Researcher: The target is an iron dependent repressor DNA binding domain protein from Eubacteriales.

Target sequence: MKMQESAQDYLESILILSQKQDYVRATDICAYFGYARATVSVFMKQLRENGYVSMDEHKHISLTEAGRQVAVEMYERHKFLSAFFESIGVPEEIAVRDACRMEHYISADTFKALKEHFGTSAEIEVGK

Starting antibody Fv, with each chain numbered sequentially: VH: QITLKESGPTLVKPTQTLTLTCTFSGFDPNRDATIVSWIRQPPGKALEWLASIYWTGRKVYNPSLKSRLTVTKDTSKNQVVLTMTNMDPVDTATYYCARQESIESVYWGQGTLVTVSS VL: DIQMTQSPSSLSTSVGDRVTITCRASQDIDDNLAWYQQKPGKAPKLLIYDASNLVSGVASRFSGSGSGTDFTFTISSLQPEDVATYFCQQDHTTPPTFGQGTKLEIK

The predicted pose of the binder on its target:
Amino acid sequence: MKMQESAQDYLESILILSQKQDYVRATDICAYFGYARATVSVFMKQLRENGYVSMDEHKHISLTEAGRQVAVEMYERHKFLSAFFESIGVPEEIAVRDACRMEHYISADTFKALKEHFGTSAEIEVGK
Amino acid sequence: QITLKESGPTLVKPTQTLTLTCTFSGFDPNRDATIVSWIRQPPGKALEWLASIYWTGRKVYNPSLKSRLTVTKDTSKNQVVLTMTNMDPVDTATYYCARQESIESVYWGQGTLVTVSS
Amino acid sequence: DIQMTQSPSSLSTSVGDRVTITCRASQDIDDNLAWYQQKPGKAPKLLIYDASNLVSGVASRFSGSGSGTDFTFTISSLQPEDVATYFCQQDHTTPPTFGQGTKLEIK
């Protein structure tokens, strides 16, 4: 399965929610994005069949190792890009929105270069 | 101690715009994965969902009413506002706001009756 | 939109009786169905989510079953405080939609 923008968003949301609560269910993902349960259910089935998520007998969703790798990478990009945009004067709401869009479309090489050139000039890496 | 209160006019003339405010106590509408919804109930009829606003500020509207509805939030005042344009007597209903924090945790306001008549 | 049809529209029965209310969806909604109780002049109260899961703190005499299109709500032994209107609601697709309600009365 080629990873699409929406698949990356779903995996990232599961990571974020799992840091804030004991269980993640499809309804939490629905509330996170404002999507219908039917939409989330179809996409969760695809993610499960492709080995990115698993679901236990109580319908609790977990990331697999493969899913976690994607989620952690997207989460790292989100944090870096939104903090970087805020550090150069972009208002928080716009910075977060633009970071969410940009994190999917840049290559790993480009992101690495961004971190290398701007990571020390912004307080992103120091505990922002 | 979670409370929601709907406020706004109780009588509206046809073609006017209705504005209703839902005020929260003990909530932050920007908490993760939370939803504030507007639902109405015409006298003697089924509940009808109107719109929801998510913790991110994302908005979803009933497609049959989308052109008439706007939902906004003001997190500094703990308020969510519904605007419905071009009111008609068929829009007479009790209007509720509701906050969902999980699949089993749903909190409703008391509702406010809005009558649309000449 | 998914239509939710409840049966019966009203029901009058005795304290201690078993009450059964049905709800049918116009399309498959998996188990994405809730049951609400609404007393006169009050907002709805969620009793059951995902067709069969009882909300914490709700009395064990309430139960639900079903999946797909056909769902059942049951009160095993009717109590005086259960006089209310009961609604099913699907949240499978947007817009979430409600049944017309079943008014429950005691003889």

Modeller: All structures and effects on binding here come from computed models of the complex, not from measurements.

Researcher: Assume heavy-chain Arg58Ile/light-chain Asp91Leu is introduced. Is binding predicted to drop?

Modeller: Yes, it is predicted to drop sharply. Arg58, in CDR-H2, hydrogen-bonds to the backbone of target Phe33 and Gly34, while Asp91, in CDR-L3, forms a salt bridge with target Arg37. Hydrocarbon side chains can supply neither interaction, and the variant has no reliable modelled pose. Either mutation, or both, could be responsible.

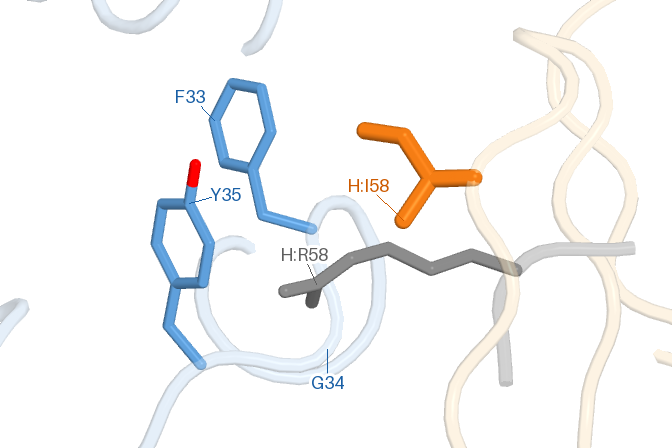
Heavy-chain Arg58Ile, with the old side chain in gray, the new one in orange, and target Phe33, Gly34 and Tyr35 in blue. Only one of the repeated predictions is pictured each time, with dashes for its possible hydrogen bonds; a bond that most other predictions lack is treated as absent in the text.

Researcher: Could light-chain Asp30Tyr cost the binder some of its grip?

Modeller: Yes, the predicted grip loosens greatly. This CDR-L1 aspartate only grazes target Ser41, yet with tyrosine the binder cannot be placed with confidence. A bulky ring may be hard to accommodate, but the contacts do not explain so large a loss.

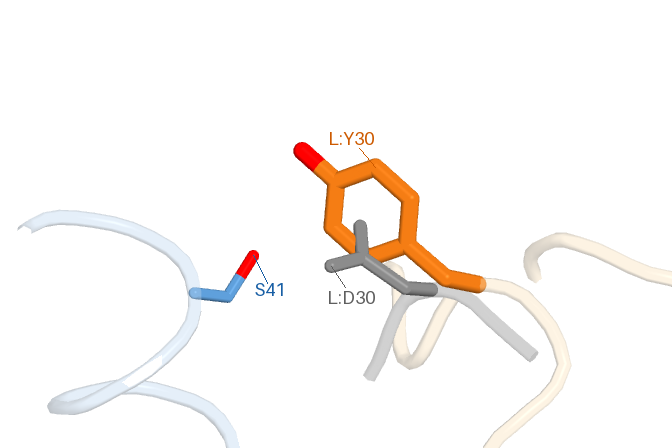
Light-chain Asp30Tyr, shown with target Ser41.

Researcher: Hypothetically, would heavy-chain Ile103His make binding worse or better?

Modeller: Far worse, by prediction. Ile103, in CDR-H3, rests against target Thr27, and the histidine variant has no dependable pose. A branched aliphatic side chain probably fits that threonine better than a flat ring does.

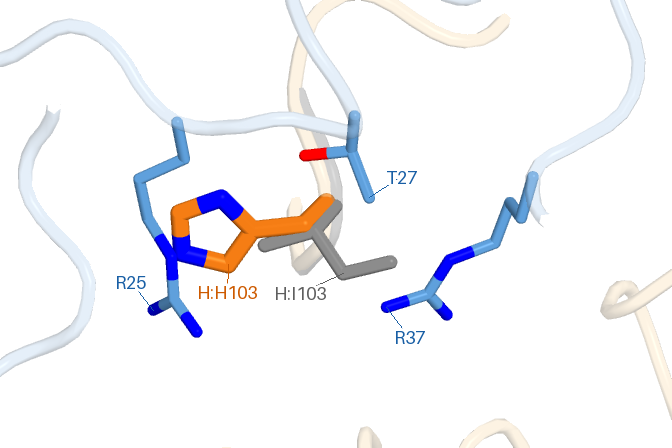
Heavy-chain Ile103His overlaid on the baseline pose, with target Arg25, Thr27 and Arg37.

Researcher: For light-chain His92Tyr, which way does binding move, if at all?

Modeller: Steeply downward in the prediction. His92, in CDR-L3, lies against target Ala38, and its backbone hydrogen-bonds to the backbone of target Arg37 and Ala38. Tyrosine has the same backbone atoms but yields no convincing complex, so its larger ring may prevent the close approach those bonds need.

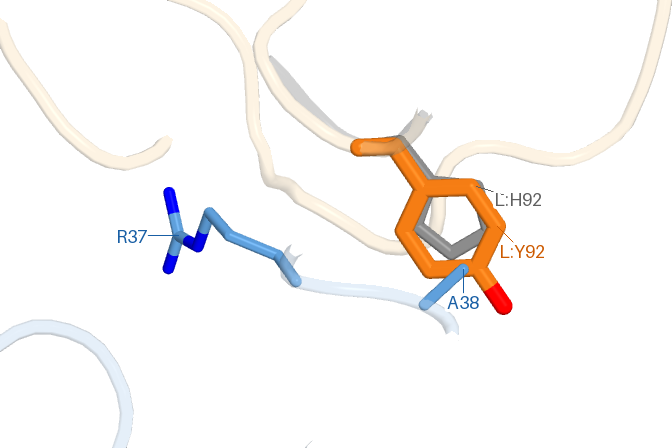
Light-chain His92Tyr overlaid on the baseline pose, with target Arg37 and Ala38.

Researcher: Suppose the mutation is light-chain Asn32Ser. Is binding expected to fall?

Modeller: Yes, it is expected to fall a long way. Asn32, in CDR-L1, lies along target Arg37 and hydrogen-bonds to it. With serine the pose becomes uncertain. Serine is polar too, but may be too short to do the same job.

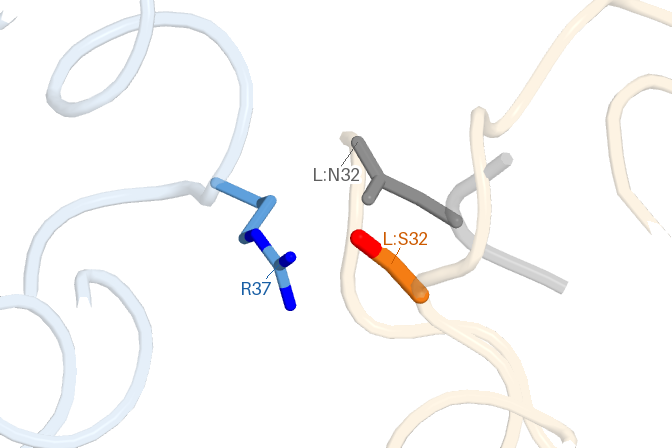
Light-chain Asn32Ser, shown with target Arg37.

Researcher: Could light-chain Asn32Glu loosen the hold on the target?

Modeller: Yes, the modelled hold is much weaker. Glutamate could in principle turn the hydrogen bond with target Arg37 into a salt bridge, but no trustworthy pose emerges. Since shorter and longer replacements both fare badly, asparagine's particular reach and geometry seem to matter.

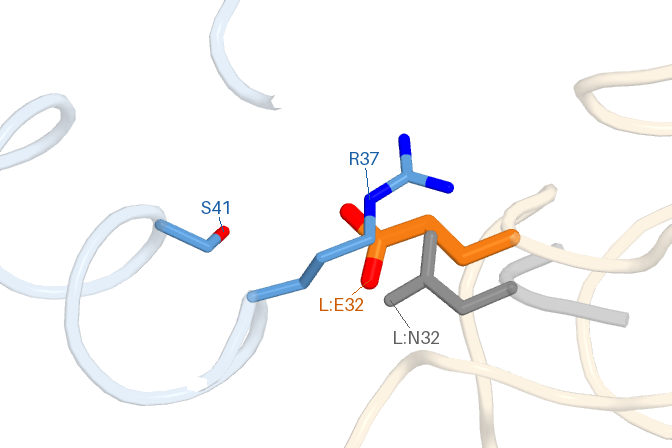
Light-chain Asn32Glu, shown with target Arg37 and Ser41.

Researcher: Would light-chain Tyr49Gln make this a worse binder or a better one?

Modeller: A much worse one, as computed. This framework tyrosine only brushes target Arg25, yet glutamine leaves the binding mode unresolved. The ring might support the neighbouring loops, though its target contacts offer little explanation.

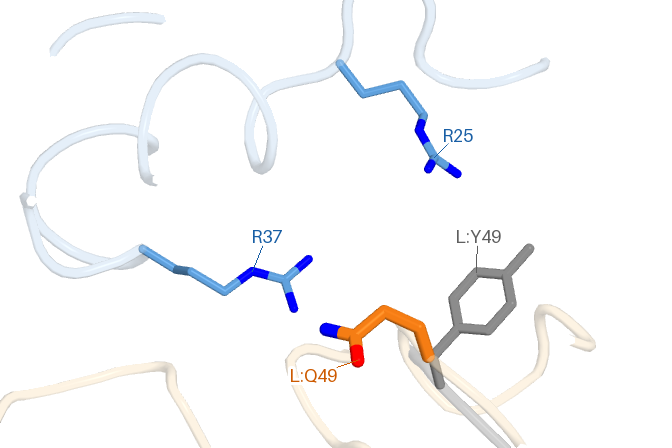
Light-chain Tyr49Gln, shown with target Arg25 and Arg37.

Researcher: What is the direction of any change with heavy-chain Tyr54Glu?

Modeller: Downward: predicted binding deteriorates severely. Tyr54, in CDR-H2, covers target Ala31 and Gly34, small residues that let a ring lie close. Glutamate gives no credible pose, plausibly because it puts a charge on that uncharged patch. The starting design is still the baseline.

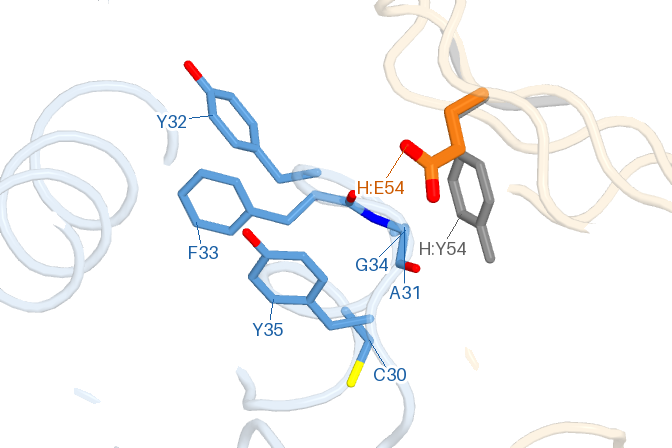
Heavy-chain Tyr54Glu overlaid on the baseline pose, with target Cys30 through Tyr35.

Researcher: Assume heavy-chain Thr56Lys is introduced. Is binding predicted to drop?

Modeller: No, it is predicted to rise, and this becomes the baseline. Thr56, in CDR-H2, hardly reaches target Tyr32, whereas lysine packs against it. Next door, heavy-chain Trp55 gains a backbone-to-backbone hydrogen bond with target Ala31. Lysine's long methylene chain probably suits the aromatic surface and helps seat the loop.

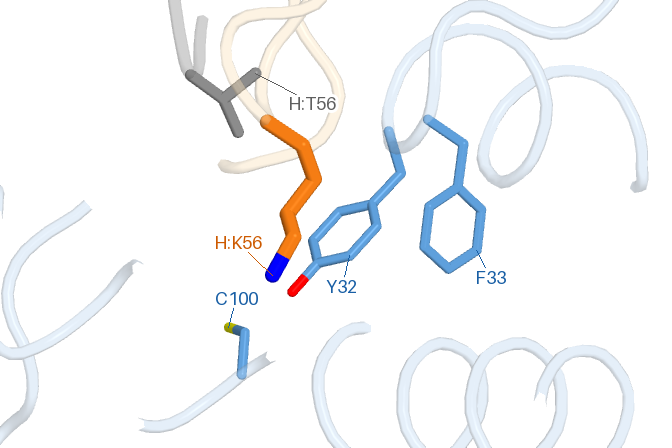
Heavy-chain Thr56Lys, shown with target Tyr32, Phe33 and Cys100.

Researcher: Could heavy-chain Ile103Phe cost that baseline some grip?

Modeller: Yes, the predicted grip loosens. In this baseline, isoleucine touches target Arg25 and Thr27, while phenylalanine touches target Thr27 and Arg37. Elsewhere, heavy-chain Ala33 loses contact with target Ala31 and Tyr32, and heavy-chain Trp55 loses its backbone bond to target Ala31. As with histidine, a ring seems to fit poorly, perhaps nudging the other loops out of place.

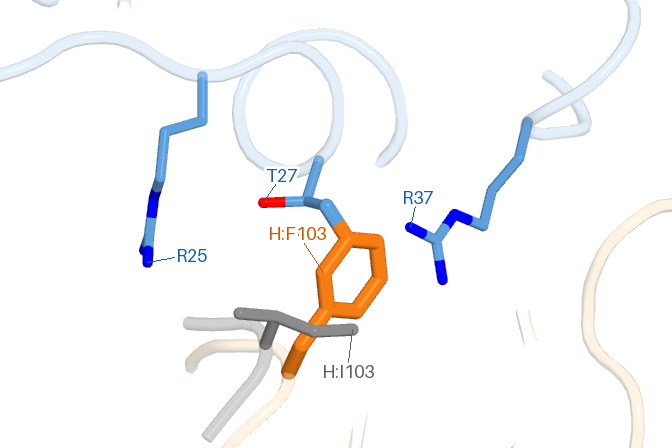
Heavy-chain Ile103Phe, shown with target Arg25, Thr27 and Arg37.

Researcher: Would binding be worse or better with heavy-chain Tyr54Trp?

Modeller: Worse, the prediction says. Tryptophan sits on target Tyr32 and Phe33 instead of Ala31 and Gly34, and the binder shifts. Heavy-chain Arg58 picks up target Tyr35, but heavy-chain Ala33 leaves target Asp28, and target Ala31 loses both its packing with heavy-chain Ile35 and its backbone bond with heavy-chain Trp55. Together with the glutamate result, this suggests the site suits a ring of tyrosine's size.

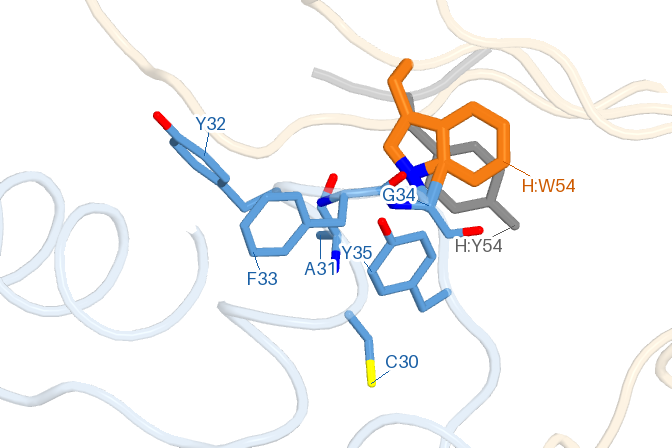
Heavy-chain Tyr54Trp, shown with target Cys30 through Tyr35.

Researcher: For heavy-chain Lys56Arg, in which direction does binding change, if any?

Modeller: Predicted binding stays about level, so the baseline keeps lysine. Arginine lies against target Tyr32 just as lysine does, and heavy-chain Arg58 adds contact with target Tyr35 without clear benefit. Either long, flexible, positive side chain appears to serve.

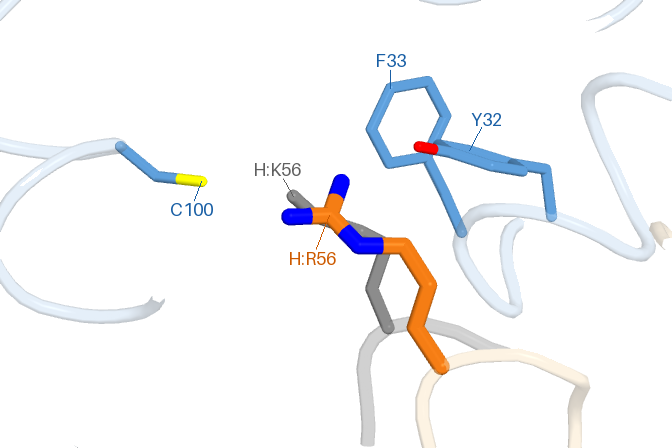
Heavy-chain Lys56Arg, shown with target Tyr32, Phe33 and Cys100.

Researcher: Suppose this step brings in heavy-chain Asp32Leu. Is binding expected to fall?

Modeller: No, it is expected to rise, and leucine joins the baseline. Asp32, in CDR-H1, touches target Lys20 and Tyr32 and forms a salt bridge with that lysine. Leucine gives up the bridge but nestles against Ile16, Leu17 and Lys20 on a target helix. Covering this nonpolar surface probably outweighs the lost charge pair.

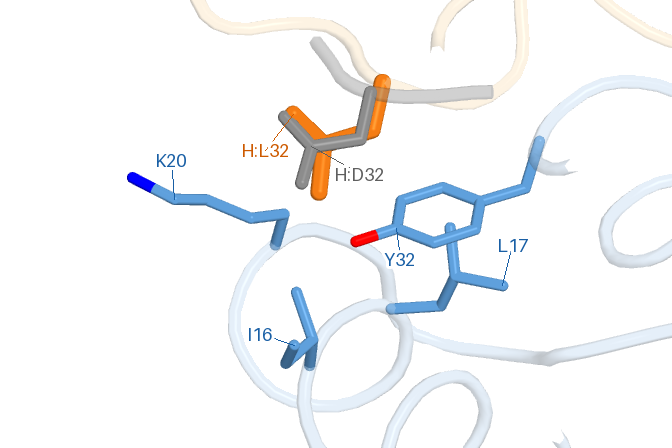
Heavy-chain Asp32Leu, shown with target Ile16, Leu17, Lys20 and Tyr32.

Researcher: Could light-chain Asp30Ser weaken the grip?

Modeller: No, the modelled grip stays much as before, and the baseline keeps aspartate. Neither residue makes a lasting contact with the target. The charge looks dispensable, which hints that bulk is the trouble with tyrosine here, although that comparison uses an earlier baseline.

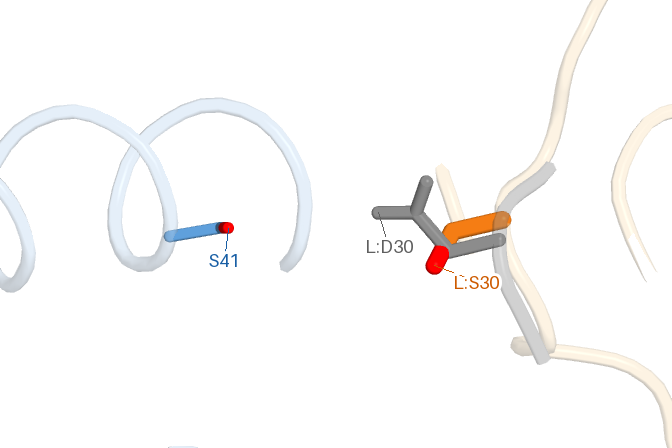
Light-chain Asp30Ser, shown with target Ser41.

Researcher: Hypothetically, would heavy-chain Lys56Tyr make binding worse or better?

Modeller: Far worse, as predicted. In this baseline, Lys56 both packs against target Tyr32 and hydrogen-bonds to it backbone to backbone, whereas tyrosine only skims it. Heavy-chain Trp55 also loses its backbone bond to target Ala31, though heavy-chain Ile103 gains contact with target Arg25. A rigid ring apparently cannot settle where lysine and arginine can.

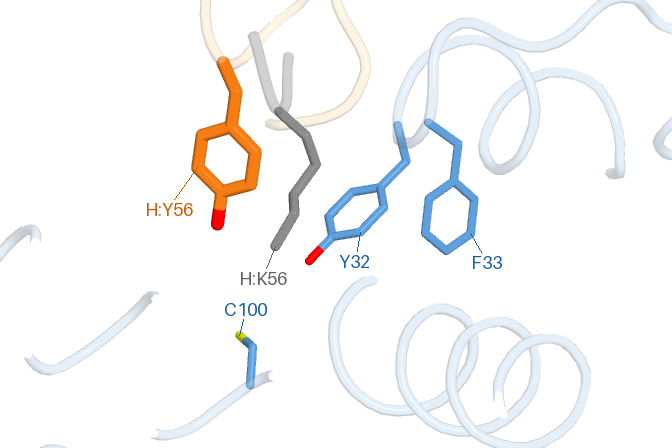
Heavy-chain Lys56Tyr, shown with target Tyr32, Phe33 and Cys100.

Researcher: For heavy-chain Asn30Glu/Trp55Gly, which way does binding go, if it moves?

Modeller: Upward: predicted binding improves, and both mutations enter the baseline. In CDR-H1, Asn30 scarcely meets target Lys20, while glutamate forms a salt bridge with it. In CDR-H2, Gly55 gives up tryptophan's packing on target Tyr32 but hydrogen-bonds to that residue's backbone, keeping the bond to target Ala31.

Heavy-chain Leu32 also trades target Leu17 for target Tyr32, and heavy-chain Lys56 gains target Phe33. The new charge pair may help, and glycine may let the loop draw closer, but neither mutation can be credited alone.

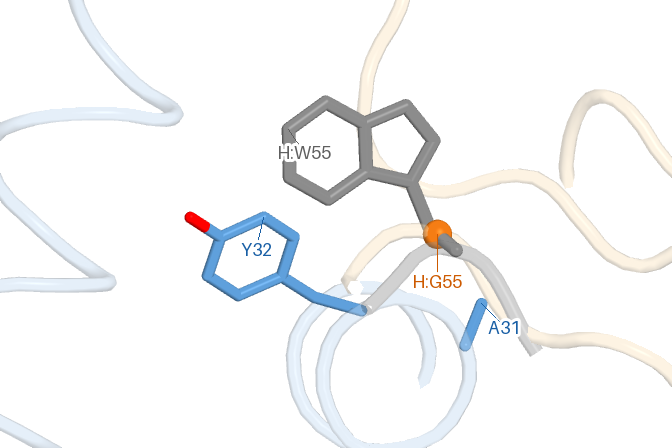
Heavy-chain Trp55Gly, shown with target Ala31 and Tyr32.

Researcher: Assume heavy-chain Leu32Tyr/light-chain Asp50Lys is introduced. Is binding predicted to drop?

Modeller: Yes, it is predicted to drop, so the baseline stands. The new tyrosine keeps leucine's contacts with target Lys20 and Tyr32 and adds target Ile16, while heavy-chain Tyr54 gains target Phe33. In CDR-L2, however, Lys50 replaces a salt bridge to target Arg37 with a nearby like charge, and light-chain Asp31 loses its bridge to target Lys59. Repulsion is a likely cause, but this step does not separate the mutations.

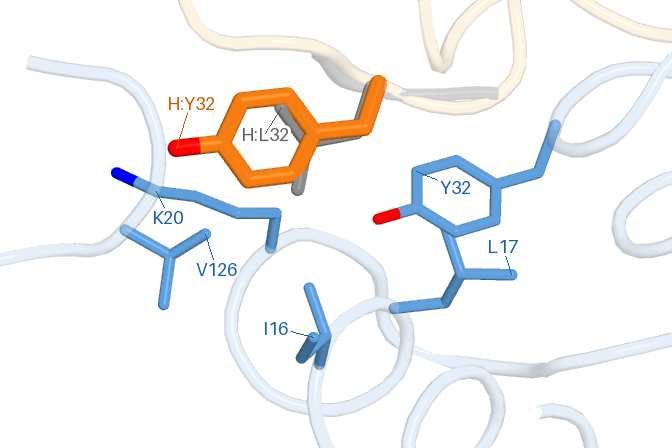
Heavy-chain Leu32Tyr, shown with target Ile16, Leu17, Lys20, Tyr32 and Val126.

Researcher: Which design comes out best overall?

Modeller: The one with heavy-chain Asn30Glu/Asp32Leu/Trp55Gly/Thr56Lys and an unchanged light chain. It is predicted to bind far better than the start, with a confidently modelled interface.

Its sequence: VH: QITLKESGPTLVKPTQTLTLTCTFSGFDPERLATIVSWIRQPPGKALEWLASIYGKGRKVYNPSLKSRLTVTKDTSKNQVVLTMTNMDPVDTATYYCARQESIESVYWGQGTLVTVSS VL: DIQMTQSPSSLSTSVGDRVTITCRASQDIDDNLAWYQQKPGKAPKLLIYDASNLVSGVASRFSGSGSGTDFTFTISSLQPEDVATYFCQQDHTTPPTFGQGTKLEIK

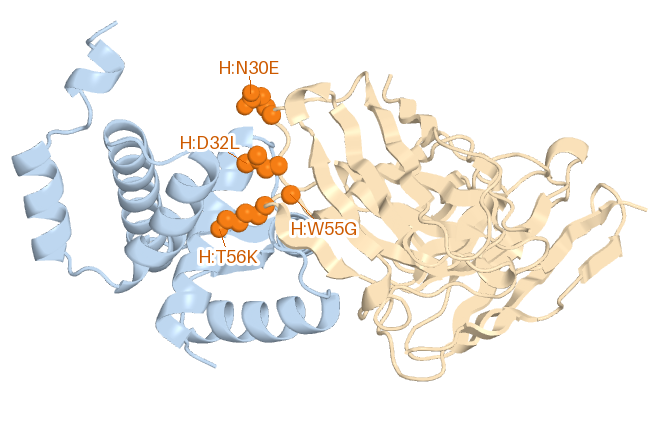
The whole final complex, with the target in pale blue, the binder in pale orange, and side chains that differ from the start as orange spheres.

Researcher: What does this target want from a binder?

Modeller: The predictions favor a CDR-H2 lying close along target Ala31 through Gly34. On the heavy chain, that means tyrosine at 54, a long flexible lysine or arginine at 56, and Arg58 bonding to the target's backbone. Around target Lys20, they favor nonpolar heavy-chain Leu32 and acidic heavy-chain Glu30, the latter assessed only together with heavy-chain Gly55. Heavy-chain Ala33, Ile35 and Ile103 supply aliphatic packing on target Asp28, Ala31 and Thr27 respectively, and heavy-chain Glu104 pairs with target Arg25.

On the light chain, they favor surrounding target Arg37 with acidic Asp50 and Asp91, the amide of Asn32 and the backbone of His92, while light-chain Asp31 pairs with target Lys59.

They argue against rings at heavy-chain 56 and 103, glutamate or tryptophan at heavy-chain 54, tyrosine at light-chain 30 or 92, serine or glutamate at light-chain 32, and glutamine at light-chain 49. Removing or reversing the negative charges beside target Arg37 also looks unfavorable, though that evidence comes only from paired mutations.